# A nanobody against the RNase H domain of a mouse intracisternal A-particle

The starting design was a 119-residue nanobody that rested its three CDRs and part of its framework on two helical stretches of the target and their adjoining loops. The target was the RNase H type-1 domain of the Pol-related polyprotein from mouse intracisternal A-particle MIA14.

Target sequence: LKNGIVVYTDGSKTGIGAYVANGKVVSKQYNENSPRMVECLVVLEVLKTFLEPLNIVSDSCYVVNAVNLLEGGWSDKPSSRVANIFQQIQLVLLSRSPVYITHVRAHSGLPTSAPWLSGNDLADKATSGGCS

Starting design: QLQLVETGGGLVKPGGSLRLSCVVSGFTSSNAYDAWVRQAPGKELEWVSSIRPDSGSSYYEDSVKGRFTISTDNAKNTLYLQMSSLKPEDTAVYYCARVDFDEPPSLYWGQGTQVTVSS

Here is the predicted structure of the unmutated complex.
């Protein structure tokens, strides 16, 4: 989105999820031990926190593909913890301004200003690049 | 338990105006935002407008900018959507919603109110 803010999201297997917005890092402990699911919870937090047009950047193809499917109206029956998280994301996406989500690869030693991104690049334009 | 009830729908001619109200009852968190979402017959849900009460910032879908105004009255626990210059394509059921940042459920919906714009 041309006028949207950019927010980077990430999750860890220890349950810590984080996002970076305007150079500031926010982290939170979630009751979840899958990095993918922790990052989905971070995405949900970001969607509820920033109501302006929003660009979310993630290095997880799983998270990017899931959010894109949910924006397209895909829904799952709430039969598991995973399905409940996705249903909440879908419902929030319906109640706010447009959101774009973009995949990037974390690569090489290019520095970043965000501590939770340290040791990784903001983006890598590898030939296989995007999420399908 | 949080409940949202929409009122103010009806039949109106093109170019007309309506004001929708959404009364929120039950305990509410100060850490939330409100929205209007609509569904035209046979169509998918479409976001219309949102407002964050802490900042007063409001956001509108492109086709309603300049015609619709979202607002709140905290004394009455009421969300409003002022609609003007109504067009036939605005015909839909309008739902209010509240997104709560506290646990547990994040999203509450009303039952909806019908708006019909027709000659």
């Amino acid at each position: 989105l041309k006028n949207g803010i950019v927010v980077y999201t990430d999750g860890s297997k220890t349950g810590i999820g984080a996002y970076v917005a305007n150079g500031k890092v926010v982290s939170k402990q979630y009751n979840e031990n899958s990095p993918r699911m922790v990052e989905c919870l971070v995405v949900l937090e970001v969607l509820k926190t920033f109501l302006e047009p929003l660009n979310i950047v993630s290095d997880s193809c799983y998270v990017v593909n899931a959010v894109n499917l949910l924006e397209g109206g895909w829904s799952d029956k709430p039969s598991s913890r995973v399905a409940n998280i996705f249903q909440q994301i879908q419902l929030v996406l319906l109640s706010r301004s447009p959101v774009y989500i973009t995949h990037v690869r974390a690569h090489s030693g290019l520095p970043t200003s965000a501590p939770w991104l340290s040791g990784n690049d903001l983006a890598d334009k590898a030939t296989s690049g995007g999420c399908s | 338990q949080l409940q949202l009830v929409e009122t103010g729908g009806g039949l109106v001619k093109p170019g007309g105006s309506l004001r929708l109200s959404c009364v929120v009852s039950g305990f509410t968190s100060s850490n939330a935002y409100d929205a209007w979402v609509r569904q035209a017959p046979g169509k998918e849900l479409e976001w219309v407008s949102s407002i964050r009460p802490d900042s007063g910032s409001s956001y509108y879908e492109d086709s309603v900018k300049g015609r619709f105004t979202i607002s709140t009255d905290n004394a009455k626990n009421t969300l409003y959507l002022q609609m003007s210059s109504l067009k036939p394509e605005d015909t839909a059921v309008y739902y209010c919603a509240r997104v709560d940042f506290d646990e547990p459920p994040s999203l509450y919906w009303g039952q909806g109110t019908q708006v019909t714009v027709s000659s």

All structures and effects described here are computed predictions, plausible but untested by experiment. Numbering runs sequentially along each chain, without an antibody scheme.

Binder Tyr33, Arg52 and Tyr59 gathered around target Leu51, while binder Tyr33, Ala35, Trp47 and Ser50 met target Ser95. CDR3 reached target Lys48, Thr49, Gln88 and Leu91. Each variant was compared with the parent sequence, meaning the best design up to that point.

## CDR2 and CDR3 across the site

Y59M and F101T replaced two aromatic rings: Tyr59 lay against target Leu51 and Glu52, and Phe101 against target Lys48 and Thr49. According to the prediction, the pair made the binder far worse at holding the target. No reliable pose emerged, so lost ring packing was only a possible explanation.

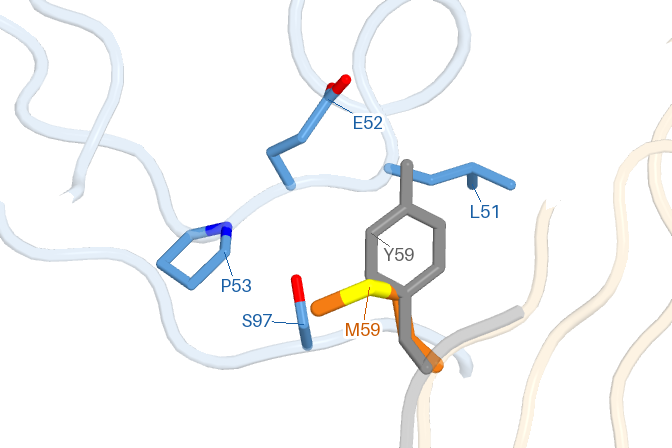
Y59M, with the old side chain gray, the new one orange, and target Leu51, Glu52, Pro53 and Ser97 blue. The close-ups each come from a single predicted structure, whose polar contacts are dashed; a bond that most other predictions lack is treated as absent in the text.

P105V changed a proline with no steady contact, and L107P a leucine resting on target Leu91. This variant won on predicted affinity and became the parent sequence. Pro107 covered target Leu91 and Val92, and the backbone of binder Pro104 hydrogen-bonded to target Gln88. Since proline restricts the backbone, moving it may have fitted the loop better to the helix.

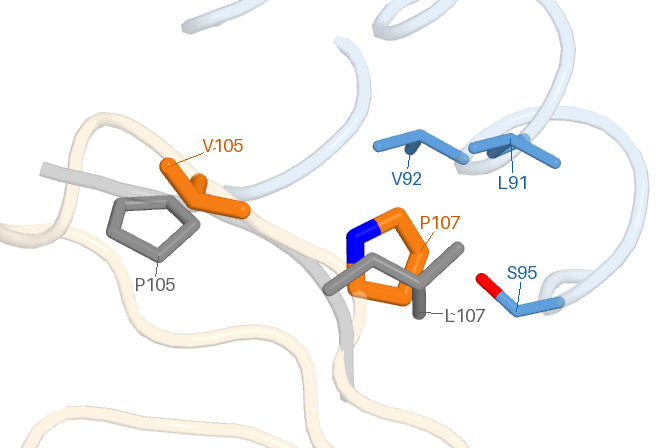
L107P and P105V with target Leu91, Val92 and Ser95.

R52Y and Y59N altered two neighbours of target Leu51. Arg52 also hydrogen-bonded to the backbone of target Lys48 and Thr49, and Tyr59 touched target Glu52. Modelled binding was far worse. The binder could not be placed with confidence, perhaps because both supports around Leu51 had changed.

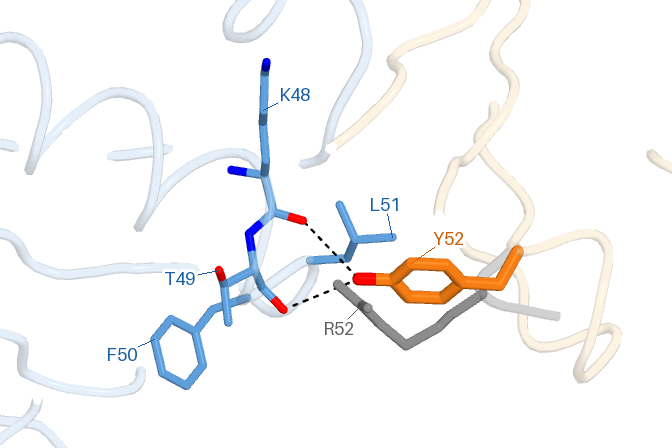
R52Y with target Lys48, Thr49, Phe50 and Leu51.

F101K and P107I replaced the ring on target Lys48 and Thr49 and the proline on target Leu91 and Val92. The predicted result was a hit comparable to the parent sequence, which was kept. Lys101 retained target Thr49 and Ile107 target Leu91, while new packing by binder Trp47 and Val105 may have offset the losses.

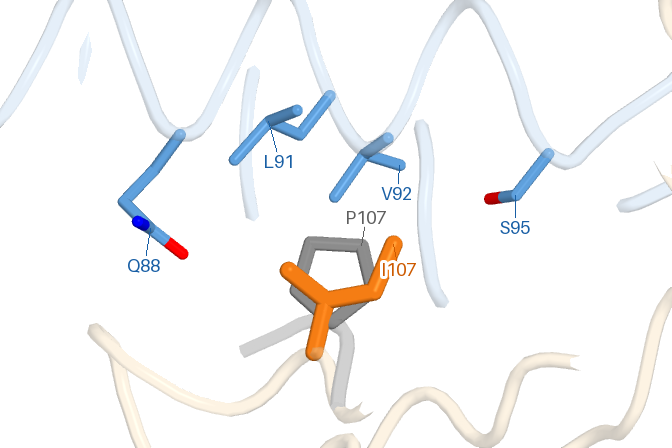
P107I with target Gln88, Leu91, Val92 and Ser95.

D100I removed an aspartate whose backbone bonded to target Lys48, and F101L the neighbouring ring on target Lys48 and Thr49. This binder was predicted to engage the target more tightly, and both substitutions were carried forward. Ile100 only grazed target Lys48, and Leu101 packed against it. These sparser contacts did not explain the gain.

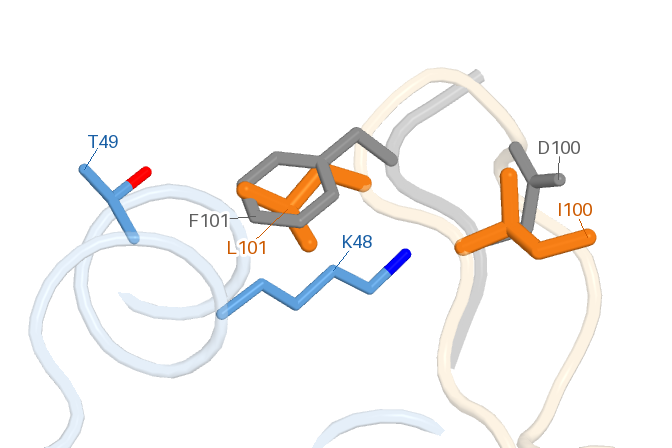
F101L and D100I with target Lys48 and Thr49.

I100V shortened the residue grazing target Lys48, while P107Q replaced the proline on target Leu91 and Val92. In the prediction, the binder held the target no better or worse, and neither substitution was kept. The Val100 backbone hydrogen-bonded to target Lys48, and Gln107 to target Gln88 and Val92. Such bonds may merely have repaid the cost of taking polar groups out of water.

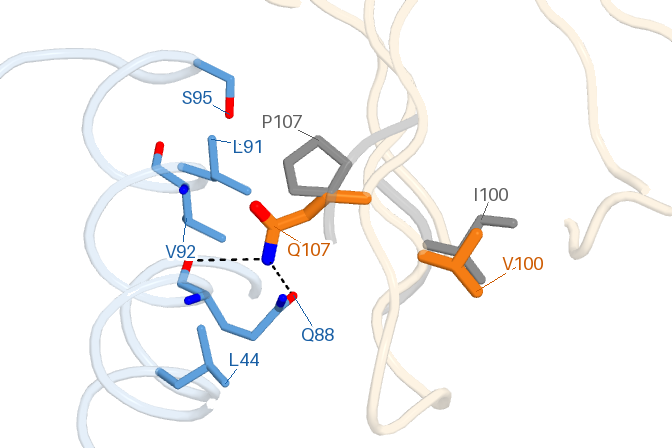
P107Q and I100V with target Leu44, Gln88, Leu91, Val92 and Ser95.

## The periphery of CDR1 and CDR2

S30D and S58A changed two serines that made no lasting target contact. The variant tied on computed affinity, leaving the parent sequence in place. Neither new residue reached the target, which was consistent with the tie.

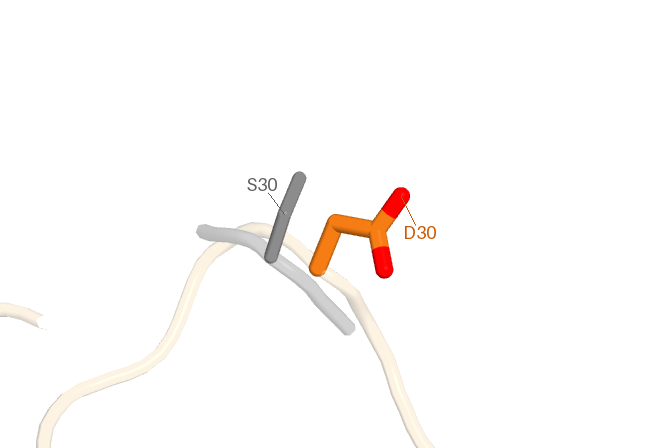
S30D, with no target residue near enough to draw.

P53L was then paired with S58A, again at positions clear of the target. Predicted binding was better, and this became the parent sequence. Both positions stayed out of contact, but the backbones of binder Leu101 and Val105 gained hydrogen bonds to target Lys48 and Gln88, respectively. The benefit was presumably indirect.

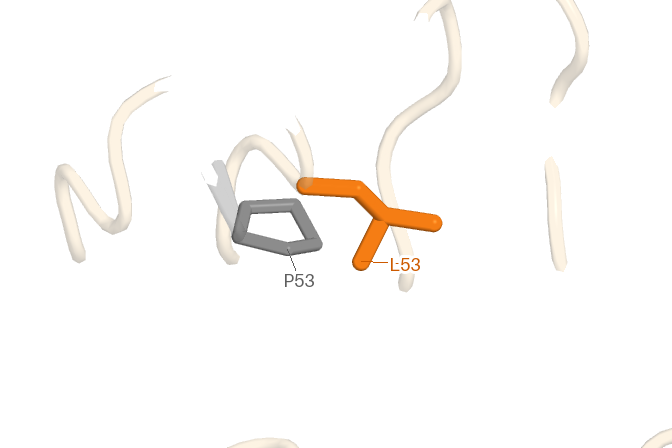
P53L, with no target residue within drawing range.

## CDR3 along the target helices

I100T and P107Q changed a residue bonded through its backbone to target Lys48 and the proline on target Leu91. The model gave a weaker hit than the parent sequence. Thr100 kept its bond and Gln107 bonded to the backbone of target Gln88, but binder Leu101 and Glu103 lost their backbone bonds to target Lys48. The loop may have sat less well as a whole.

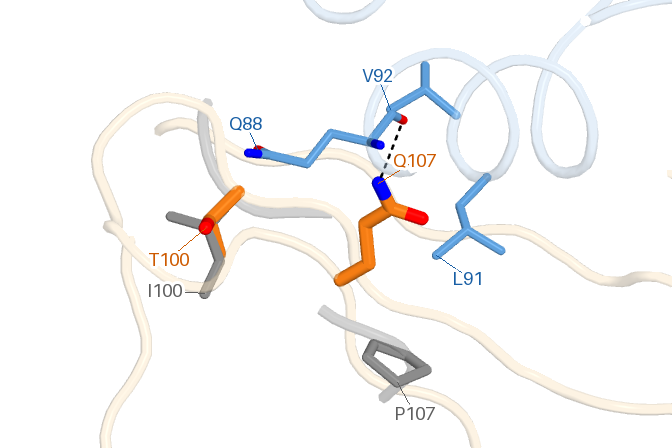
P107Q and I100T with target Gln88, Leu91 and Val92, the old binder laid onto the new pose.

V99M lengthened a side chain lying on target Lys48, and P104Q replaced a proline that brushed target Gln88. This binder was expected to engage less tightly. Met99 still met target Lys48 and the Gln104 backbone bonded to target Gln88, yet backbone bonds from binder Ile100, Leu101 and Val105 disappeared, suggesting a disturbed loop shape.

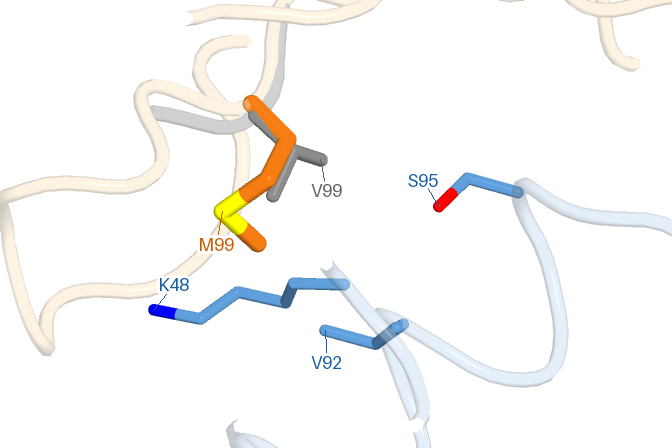
V99M with target Lys48, Val92 and Ser95.

## Binder Tyr33 and the surrounding loops

Y33Q and Y59I replaced two tyrosines on target Leu51. Tyr33 also packed against and hydrogen-bonded to target Ser95, and Tyr59 touched target Glu52. According to the prediction, the binder became worse at holding the target. Both new residues kept target Leu51, and Gln33 bonded to the backbone of target Lys48 and Phe50. However, binder positions 33, 35, 47 and 50 all let go of target Ser95, a likely source of the loss.

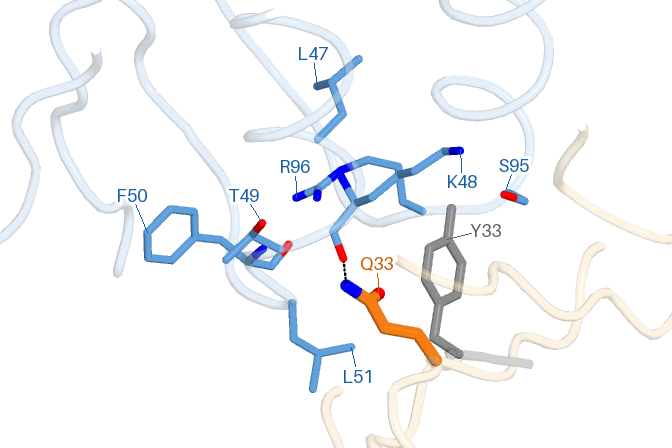
Y33Q with target residues including Lys48, Phe50, Leu51 and Ser95.

Y33V and P107I put branched aliphatic side chains in place of the ring spanning target Leu51 and Ser95 and the proline on target Leu91. The variant lost on predicted affinity. Ile107 kept target Leu91, but Val33 reached only target Leu51. As P107I had appeared in an earlier tie, the missing tyrosine was the likelier cause.

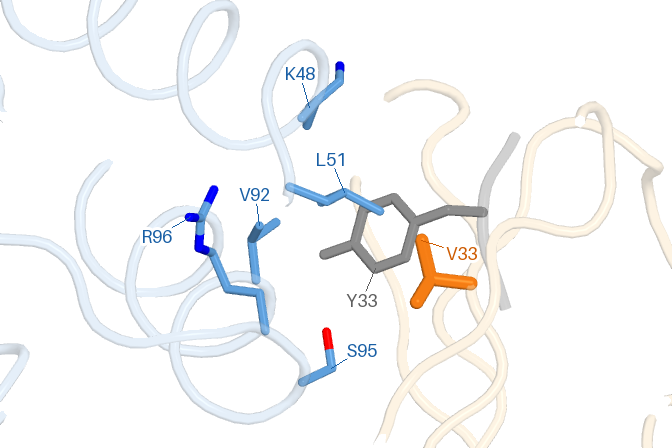
Y33V with target residues including Leu51 and Ser95.

Y33I replaced the same bridging ring, while V105Y enlarged a valine by now nestled among target Lys48, Gln88, Leu91 and Val92. Computed binding was far worse. No dependable pose remained to inspect, though losing the bridge while crowding a snug site could account for it.

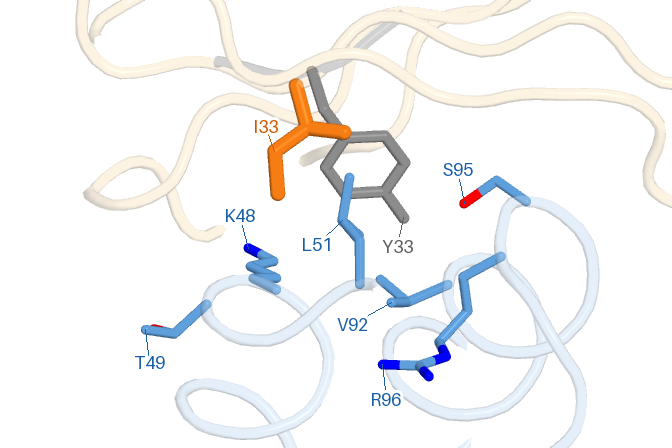
Y33I with target residues including Lys48, Leu51, Val92 and Ser95.

## The flanks of CDR3

S106K and P107Q changed a serine that skimmed target Leu91 and the proline packed against it. The predicted hit was weaker than the parent sequence. Lys106 found no steady partner, while Gln107 hydrogen-bonded to target Leu91 and Ser95. Lost contacts elsewhere, with target Lys48 and Leu94, may have outweighed those bonds.

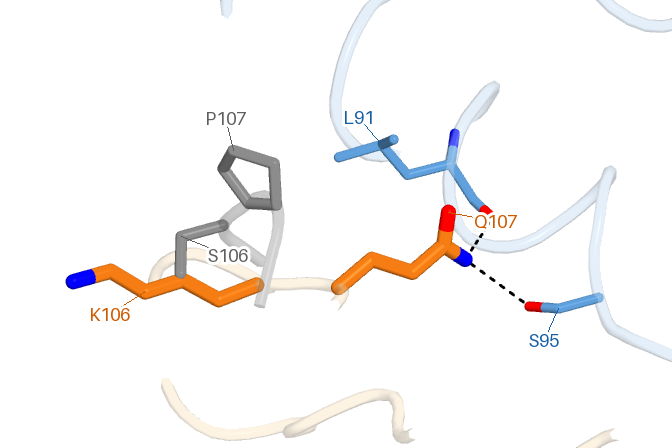
P107Q and S106K with target Leu91 and Ser95.

I100T and E103L altered two residues whose backbones bonded to target Lys48. This binder was modelled as engaging less tightly. Both new residues only brushed that lysine, and binder Leu101 and Val105 also lost their backbone bonds. Side chains can position a backbone, which may be why these substitutions mattered.

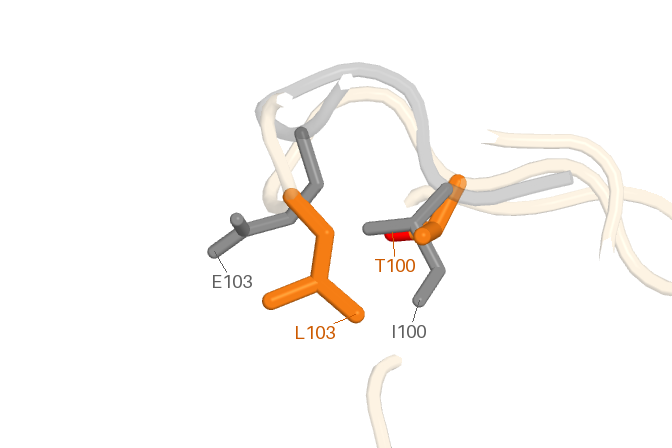
I100T and E103L, with no target residue close enough to show.

L53P restored the original proline at a position away from the target, and S106K replaced the serine skimming target Leu91. The predicted hold was no better or worse, so the parent sequence stayed. Pro53 made no steady contact and Lys106 grazed target Leu91. Binder Leu53 thus seemed dispensable, at least alongside Lys106.

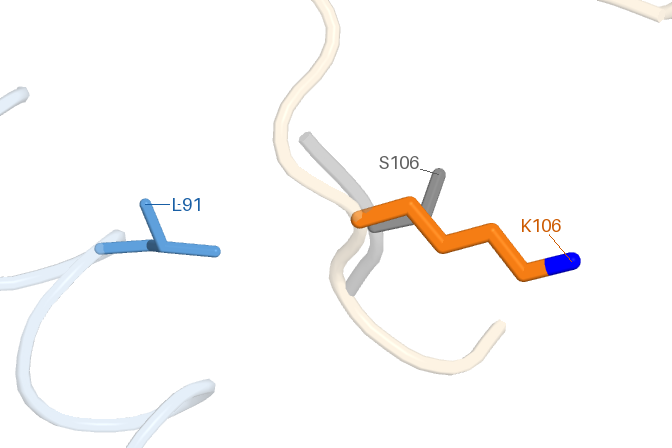
S106K with target Leu91.

## Around target Leu51 and Gln88

R52E reversed the charge of a residue on target Leu51, and V105Y replaced the valine seated between the target helices. The variant lost to the parent sequence on modelled affinity. Binder Glu52 kept its packing but lay near target Glu52, where repulsion was likely. Tyr105 merely brushed target Asn84 and Gln88, apparently too large for the valine's place.

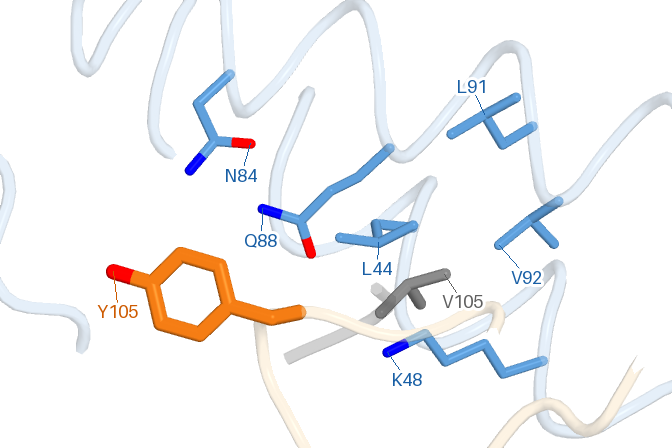
V105Y with target residues including Lys48, Asn84, Gln88 and Leu91.

Y33I and P104S replaced the tyrosine across target Leu51 and Ser95 and the proline lightly touching target Gln88. Predicted binding was far worse, with no trustworthy pose. Both variants containing Y33I had ended this way, which cast suspicion on it without isolating it.

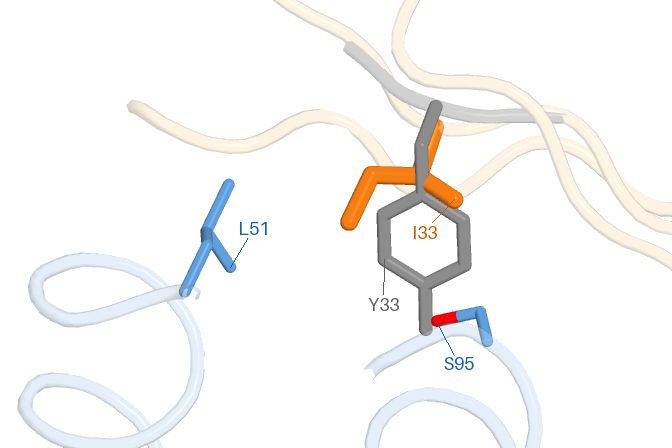
Y33I with target Leu51 and Ser95, the old binder laid onto the new pose.

L101W enlarged the leucine on target Lys48, and V105T placed a hydroxyl where valine met target Lys48, Gln88, Leu91 and Val92. This binder was predicted to engage less tightly. Trp101 lay against target Lys48 and Thr49, but Thr105 held no steady contact. Threonine is close to valine in size, so its polarity probably suited this largely nonpolar spot poorly.

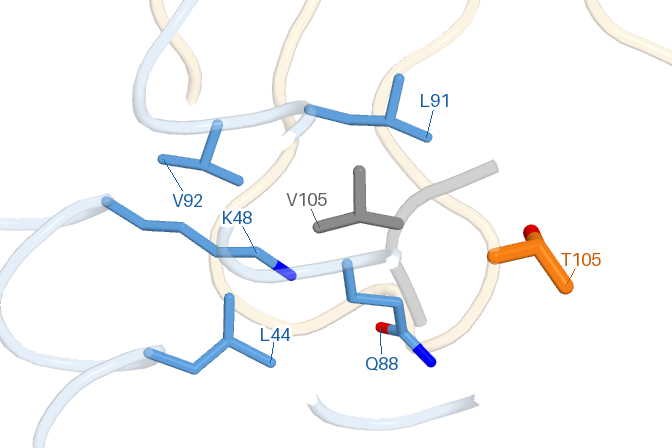
V105T with target Leu44, Lys48, Gln88, Leu91 and Val92.

## The whole interface

The best design carried P53L, S58A, D100I, F101L, P105V and L107P. It was predicted to bind far better than the starting design, with moderate confidence in its modelled interface.

Final design: QLQLVETGGGLVKPGGSLRLSCVVSGFTSSNAYDAWVRQAPGKELEWVSSIRLDSGSAYYEDSVKGRFTISTDNAKNTLYLQMSSLKPEDTAVYYCARVILDEPVSPYWGQGTQVTVSS

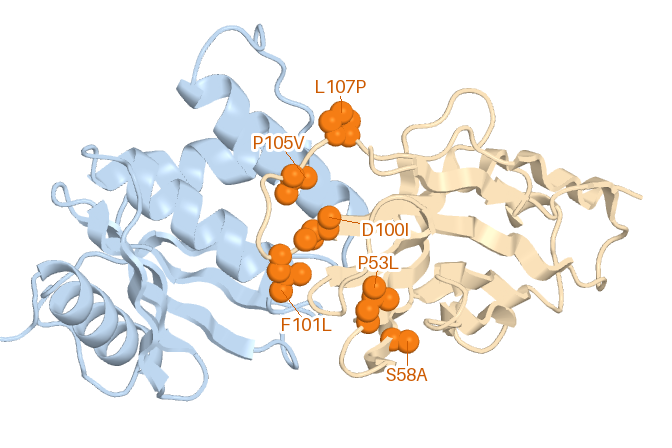
The final complex, with the target pale blue, the binder pale orange and side chains that differ from the start as orange spheres.

Because substitutions came in pairs, preferences at single positions remained inferences. The predictions favored a tyrosine at binder position 33, long enough to span target Leu51 and Ser95 and able to hydrogen-bond. They also favored keeping binder Arg52 and Tyr59 on target Leu51, with binder Ala35, Trp47 and Ser50 around target Ser95.

In CDR3, they favored a loop that offered its backbone to target Lys48 through Ile100, Leu101 and Glu103, a small nonpolar Val105 between the helices, and Pro107 on target Leu91. They argued against smaller side chains at binder position 33, an acid at 52, and bulky or polar residues at 105. Added hydrogen bonds from glutamine at 107 came with no predicted gain, and variants that disturbed several CDR3 backbone bonds at once were predicted to bind less well.